# Side-chain swaps in a minibinder against YbeY

The target is endoribonuclease YbeY from a Verrucomicrobiota bacterium.

Target sequence: MQVQVLNRQRKHRIAAQDLARFGIDLLPRVREIARTGELPEQILVALVSDRKISAIHKQFMNLACPTDVVTFQHGEIIISVDTAARQASEYGTSLLHELRLYIAHGLLHLAGYDDHSKEGFQEMCALQEAFARDRPKLPRDK

Starting minibinder: SPLVKVLSDDELEALVEKYEPDIVEAIRKGLEANGGEPNMGELLKNFRKVLGQIPELSPETVINLRSFVFFSEDESVQNRLIELARQ

Here is the predicted structure of the unmutated complex.
């Protein structure tokens, strides 16, 4: 089971390997709380621009959804880096932190969580924040 | 390593040219699955199915191709391939 992060935007410098490591380290924790069957065997995180995610939403989806992350059930998580950067500025956080929130959000969607209800939204927000703040456990020296 | 190898744009352009008939067929199936109109879920699903069956293409290469075709900022490759699939 793998998470790959591919950067398709050029405006922001992104350490895609750091984000891939975060996603890989998060998978066991998400799997423990999954509400669906199996997570996809391979997960692609595509880092795109606002223009690109809006084009995907407008031209290739049936319904406009005000979301910063688009998830396709077979394991594609599409993230606007422009949106993450604006949210980092608005909230006084880092771009890396916001991108980690979006990866966690996408993984939770793949695991069968949704944010249609107030309870679902609050639950997802709490899990995303906990996952994005936690540093990956480092192997102990043994 | 759990990290995917990143192919250059030149390598990806060459692979798109080499596998163009297969990519066009994958896109055609995705269009047909949605009444002739693009739907990203169906395009991605059929891209994985058709290209994933080609023994010369590793899973990593198919992931790079999928990202290049559908998630590139420059949509000229995507739009050309969709136009070919509609013919």
């Amino acid at each position: 089971m793998q998470v790959q992060v591919l950067n398709r935007q050029r405006k922001h410098r992104i350490a895609a390997q750091d984000l891939a490591r975060f996603g890989i380290d998060l998978l066991p924790r998400v799997r423990e709380i999954a509400r669906t069957g199996e997570l996809p065997e391979q997960i692609l995180v595509a880092l795109v621009s606002d223009r690109k995610i809006s084009a995907i939403h407008k031209q290739f989806m049936n319904l406009a959804c005000p979301t910063d992350v688009v998830t396709f059930q077979h394991g594609e998580i599409i993230i606007s880096v422009d949106t993450a950067a604006r949210q980092a500025s608005e909230y006084g956080t880092s771009l890396l932190h916001e991108l980690r929130l979006y990866i966690a959000h996408g993984l939770l969607h793949l695991a069968g969580y949704d944010d249609h209800s107030k309870e679902g939204f609050q639950e997802m927000c709490a899990l995303q924040e906990a996952f994005a703040r936690d540093r990956p456990k480092l192997p102990r020296d043994k | 390593s759990p990290l995917v190898k990143v192919l250059s744009d030149d390598e990806l352009e060459a692979l798109v040219e080499k596998y163009e008939p297969d990519i066009v067929e994958a896109i055609r199936k995705g269009l047909e699955a949605n009444g002739g109109e693009p739907n990203m879920g169906e395009l991605l699903k059929n891209f994985r199915k058709v290209l994933g069956q080609i023994p010369e293409l590793s899973p990593e290469t198919v992931i790079n191709l999928r990202s290049f075709v559908f998630f590139s900022e420059d949509e000229s490759v995507q739009n050309r391939l969709i136009e070919l699939a509609r013919q």

Every structure and binding outcome here was computed, with no measured affinities behind them.

1. Predicted binding, given the binder swap Ile63→Tyr, dropped sharply. Ile63, in the binder's third helix, had packed against Gln4 and Gln42 on the target's strands. The mutant could not be placed with confidence, so a poor fit for the bulky ring is only a guess. The starting design remained the incumbent.

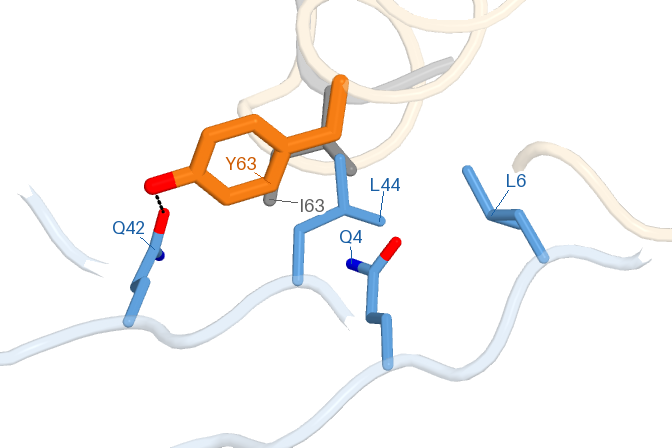
Ile63→Tyr near target Gln4, Leu6, Gln42 and Leu44, with the old side chain gray, the new one orange and target residues blue. These views use one predicted model apiece and draw its polar contacts as dashes; the text goes by what most predictions agree on, which may be fewer bonds.

2. On the prediction, Glu73→Gln made binding weaker, and it was dropped. This binder loop residue had hydrogen-bonded to target Ser49 and held target Arg51 through a salt bridge and a backbone hydrogen bond. Neutral glutamine kept only Ser49, suggesting that the charge mattered. Binder Gln78 and Ile82 also came off target Phe60.

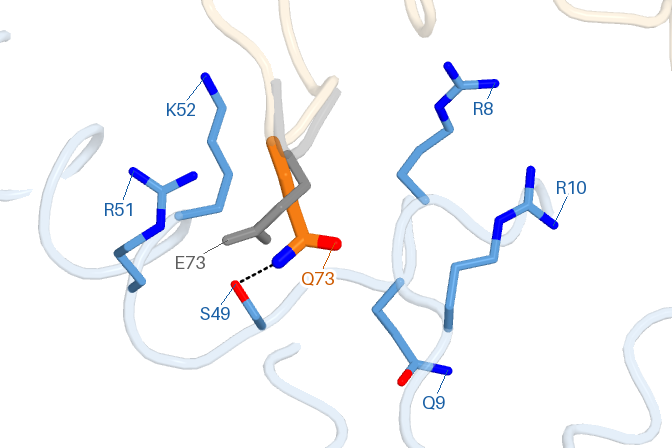
Glu73→Gln beside target Ser49, Arg51 and Lys52.

3. From what the model said, Glu75→Asp likely enhanced binding, and this mutant became the incumbent. Both acids, in the binder's fourth helix, formed salt bridges with target Arg51 and Lys52. The shorter one may have let the binder settle differently, since its Val6 and Ser67 gained packing on target Leu6 and Leu44, respectively.

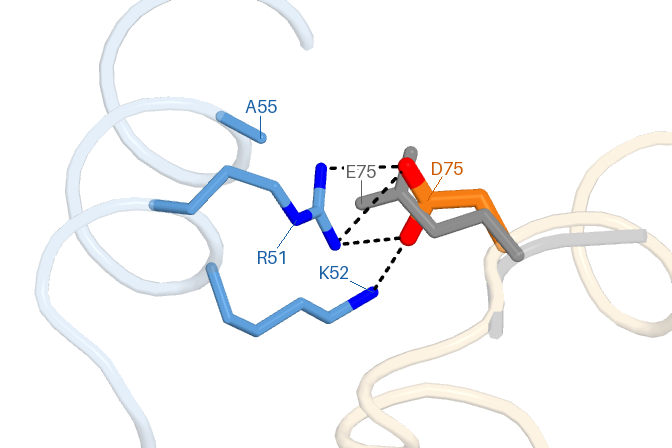
Glu75→Asp with target Arg51, Lys52 and Ala55.

4. Once the binder acquired Leu44→Ile, the modelled complex was less stable than the incumbent's. Either side chain packed from the second helix against target Phe72 and Glu76. However, binder Ser67 lost target Leu6 and Leu44, and binder Gln78 lost target Phe60. Branching nearer the backbone may have nudged the pose.

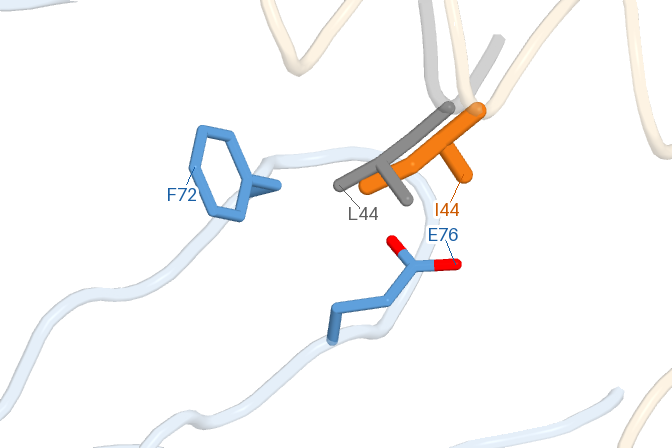
Leu44→Ile against target Phe72 and Glu76.

5. The thing to know about Leu44→Phe is that it greatly weakened the predicted interaction. The ring still reached target Phe72 and Glu76, but binder Val6 left target Leu6, and binder Ile63 left target Gln4 and Gln42. Both replacements had disturbed packing elsewhere, which suggested that leucine's particular shape suited this spot. Leucine stayed.

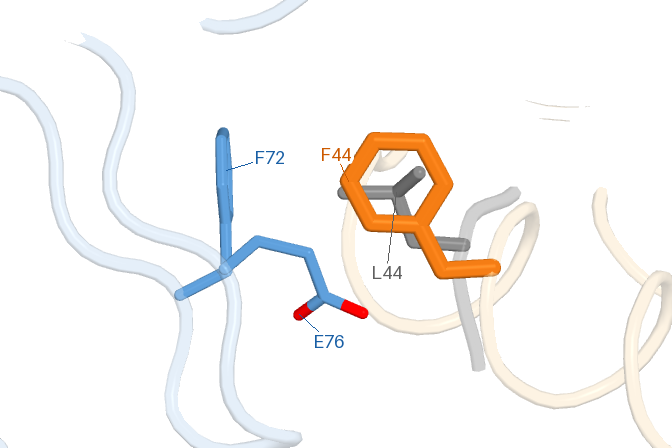
Leu44→Phe against target Phe72 and Glu76.

6. Relative to the incumbent, Phe71→Tyr made the predicted interaction neither clearly stronger nor weaker, and it was not kept. Phe71, in the third helix, sat on a hydrophobic patch of target Leu44, Ala46, Ile56 and Ile78. Tyrosine preserved that, touched target Arg8 and added a hydrogen bond to target Glu76. Those gains may have been offset when binder Ile63 lost target Gln4 and binder Ser67 lost target Leu44.

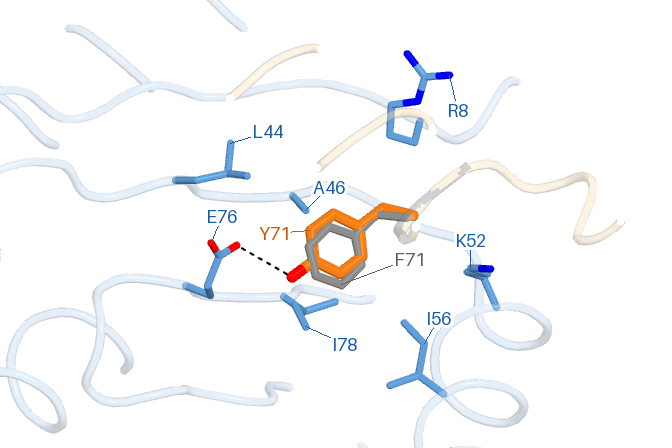
Phe71→Tyr among target Arg8, Leu44, Ala46, Ile56, Glu76 and Ile78.

7. Computed binding, given Pro59→Ile, fell far below the incumbent's. The proline, in the third helix, had only grazed target Gln42, and isoleucine made no lasting contact. Yet binder Leu3, Met40 and Ile63 lost target Gln17, Ile56 and Gln4, respectively. Proline's rigid backbone may have helped position the helix.

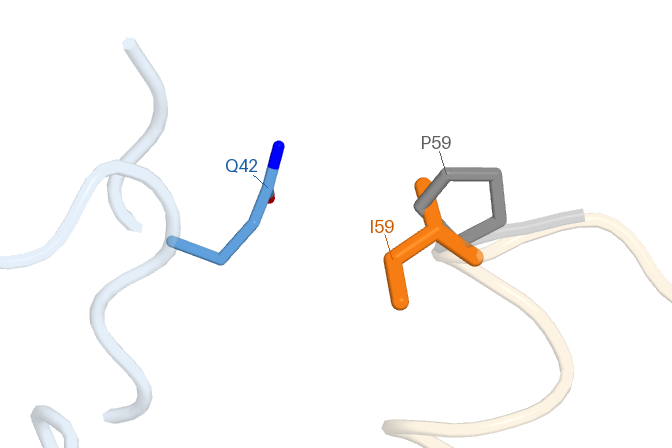
Pro59→Ile near target Gln42.

8. On the prediction, Asn79→Leu left binding weaker, so the incumbent stood. Asn79, in the fourth helix, had just brushed target Gln59, while leucine found no steady partner. Binder Val6 slipped off target Leu6, and binder Ile63 and Ser67 off target Leu44. The local contacts did not explain these distant losses.

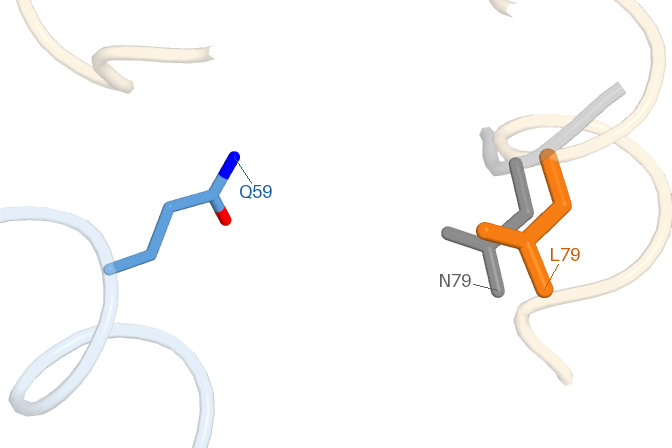
Asn79→Leu near target Gln59.

9. According to the model, Phe70→Ile likely diminished binding a great deal, and it was discarded. This third-helix position hydrogen-bonded to target Lys52 through its backbone, with either side chain. What changed lay elsewhere: binder Pro38 and Leu43 left target Phe60, and binder Lys45 left target His74. The ring may have braced the binder's own fold, holding those residues in place.

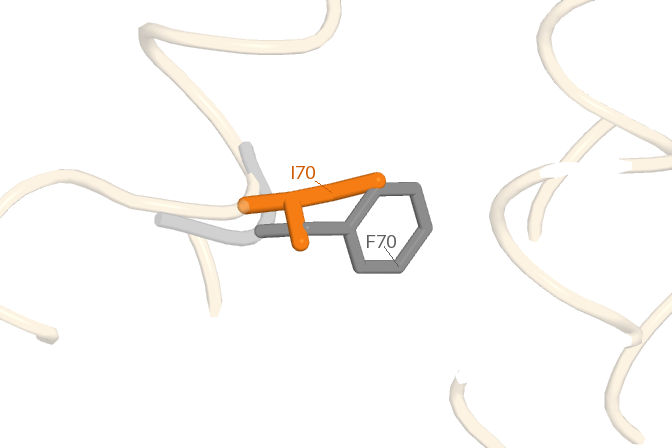
Phe70→Ile, with no target residue close enough to draw.

10. With the binder carrying Asp75→Pro, the predicted complex became less stable. The salt bridges to target Arg51 and Lys52 disappeared, and proline offered no lasting contact in return. Both acids had paired with this positive patch, so the missing charge was the likeliest cause. Aspartate stayed.

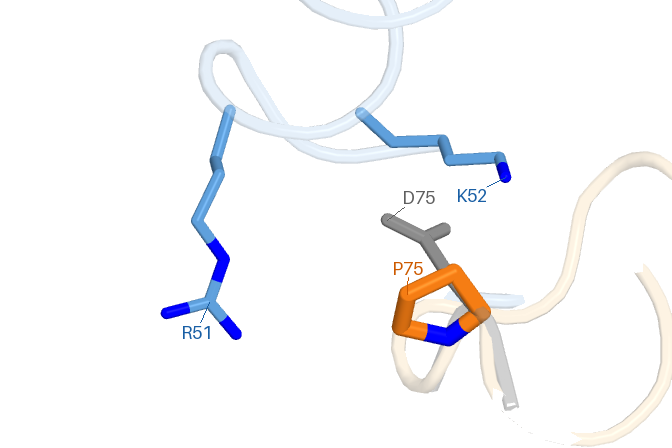
Asp75→Pro beside target Arg51 and Lys52.

11. The main point about Phe71→Met is that it severely weakened the modelled interaction, leaving the incumbent in place. Methionine touched target Arg8, Ala46 and Ile78 but gave up target Leu44 and Ile56. Binder Lys45 and Ser67 also lost target His74 and Leu44, respectively. A slim, flexible chain apparently could not cover the patch as either aromatic ring had.

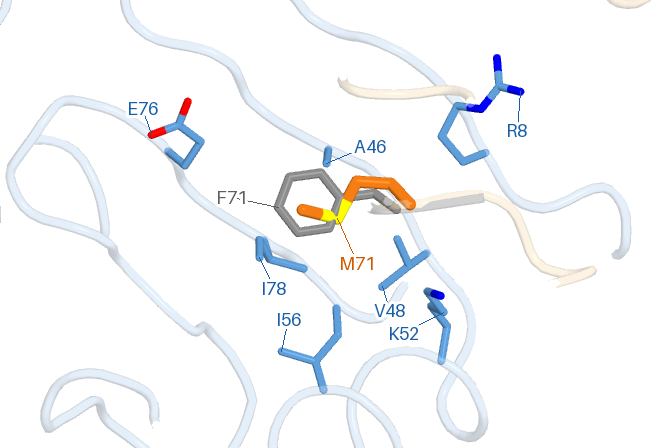
Phe71→Met among target Arg8, Ala46, Ile56 and Ile78.

12. Compared with the incumbent, Asn64→Thr made the predicted interaction much weaker, and it was set aside. Asn64 had packed from the third helix onto target Leu6, whereas threonine only skimmed target Gln4 and Arg8. Binder Val6 and Ser67 lost Leu6 too, and binder Ser72 lost its hydrogen bond to Arg8. The short, branched side chain probably lacked the reach to rest on this strand.

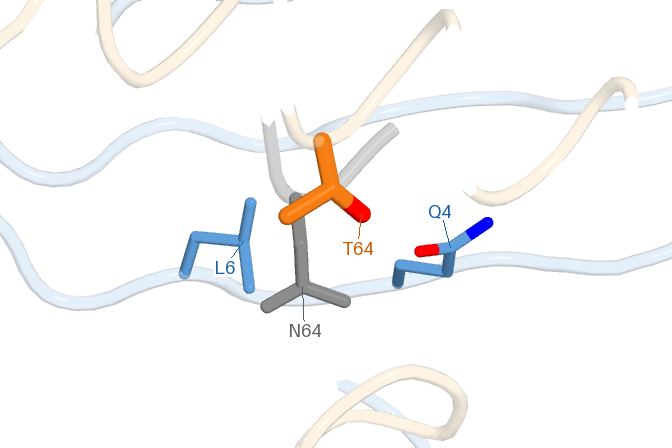
Asn64→Thr near target Gln4 and Leu6.

13. Predicted binding, given Phe71→Arg, dropped steeply, and phenylalanine stayed. No reliable pose emerged, so there were no new contacts to read. A positive charge would plausibly be unwelcome on the hydrophobic patch the ring had covered, especially with target Arg8 and Lys52 nearby.

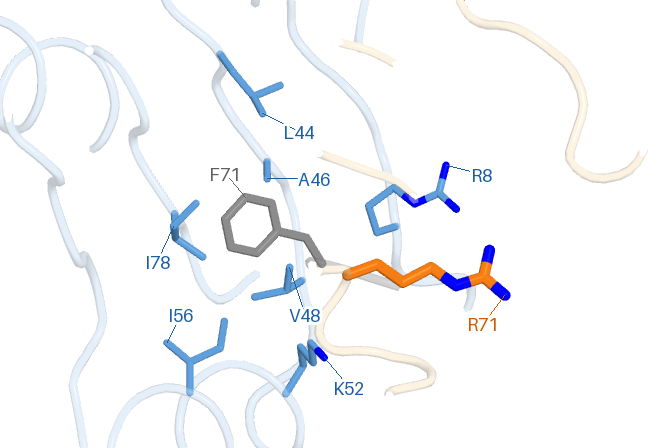
Phe71→Arg laid onto the earlier design's pose, among target Arg8, Leu44, Ala46, Lys52, Ile56 and Ile78.

14. On the prediction, Asn64→Gln made binding stronger, and this mutant took over as the incumbent. Glutamine kept the packing on target Leu6 and added a hydrogen bond to target Gln4, probably thanks to its extra methylene. Binder Ile63 lost Gln4, but the binder's N-terminal loop gained ground. Its Pro2 made a backbone hydrogen bond to target Gln2, its Val4 packed on the same residue, and its Leu3 reached target Arg21.

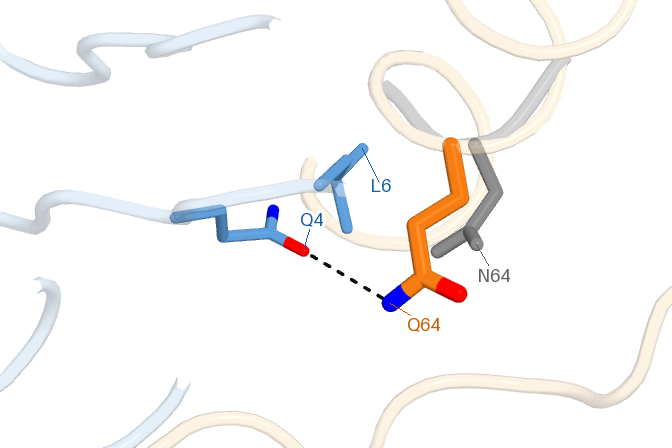
Asn64→Gln with target Gln4 and Leu6.

15. From what the model said, Asn39→Leu likely had little effect on binding, and it was not carried forward. The asparagine, in the loop before the second helix, had no steady partner. Leucine packed on target Phe60, and binder Asp9 gained a salt bridge with target Arg10. Why these additions brought no clear benefit was not evident from the contacts.

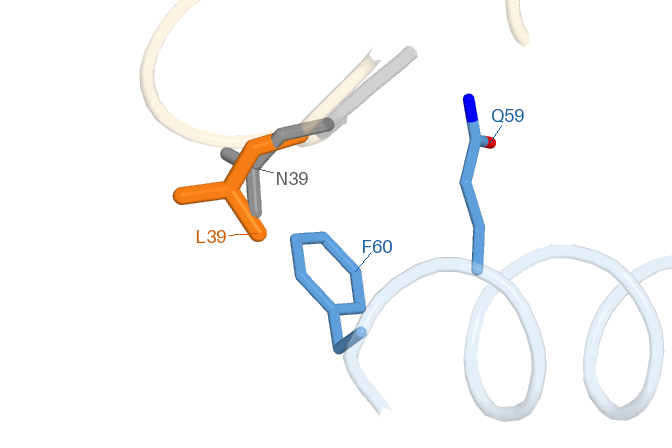
Asn39→Leu near target Gln59 and Phe60.

16. Once the binder acquired Arg66→Leu, the computed complex was more stable, making this mutant the incumbent. Arg66, in the third helix, had formed a salt bridge with target Glu76, while leucine only lightly touched that residue and target Leu44. Meanwhile, binder Arg48 gained hydrogen bonds to the backbone of target Gln42 and Gly75, and binder Glu60 packed on Gln42. Arg48 also paired with Glu76, so removing a competing arginine may have let it settle.

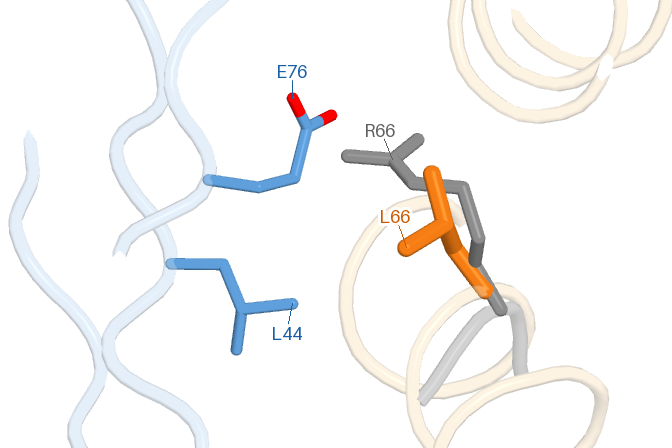
Arg66→Leu near target Leu44 and Glu76.

The best design combined Glu75→Asp/Asn64→Gln/Arg66→Leu. It was predicted to bind far better than the starting design, with a confidently modelled interface.

Final minibinder: SPLVKVLSDDELEALVEKYEPDIVEAIRKGLEANGGEPNMGELLKNFRKVLGQIPELSPETVIQLLSFVFFSEDDSVQNRLIELARQ

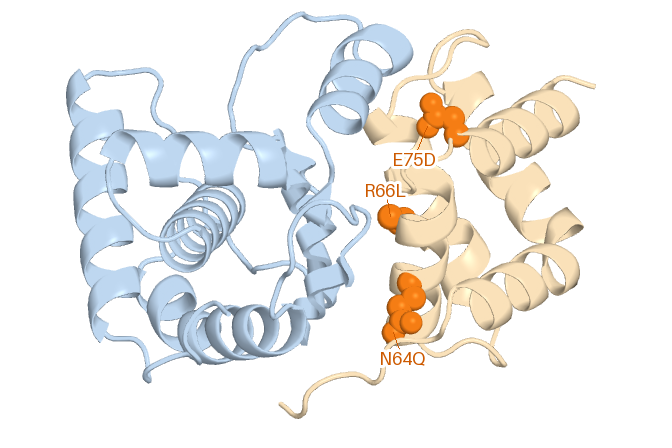
The final complex, with the target pale blue, the binder pale orange and the side chains that differ from the start as orange spheres.

The predictions favored an aromatic ring at binder position 71, either phenylalanine or tyrosine, over target Leu44, Ala46, Ile56 and Ile78. They also favored acids facing target Arg51 and Lys52: glutamate at binder 73 and, better than glutamate, aspartate at 75. Along the target's strands, they preferred the binder's Ile63, a Gln64 long enough to engage both target Gln4 and Leu6, and its Leu44 against target Phe72. Leucine was favored at binder 66, leaving Arg48 to pair with target Glu76. Binder Pro38, Met40 and Leu43 covered target Phe60, though these positions were never varied.

The predictions argued against a bulky ring at binder 44 or 63, methionine or arginine at 71, loss of charge at 73 or 75, and leucine at 79. Branching close to the backbone fared poorly at 44, 59, 64 and 70. They also favored keeping the binder's Pro59 and Phe70, whose side chains had little direct contact with the target but may have held the rest of the interface in position.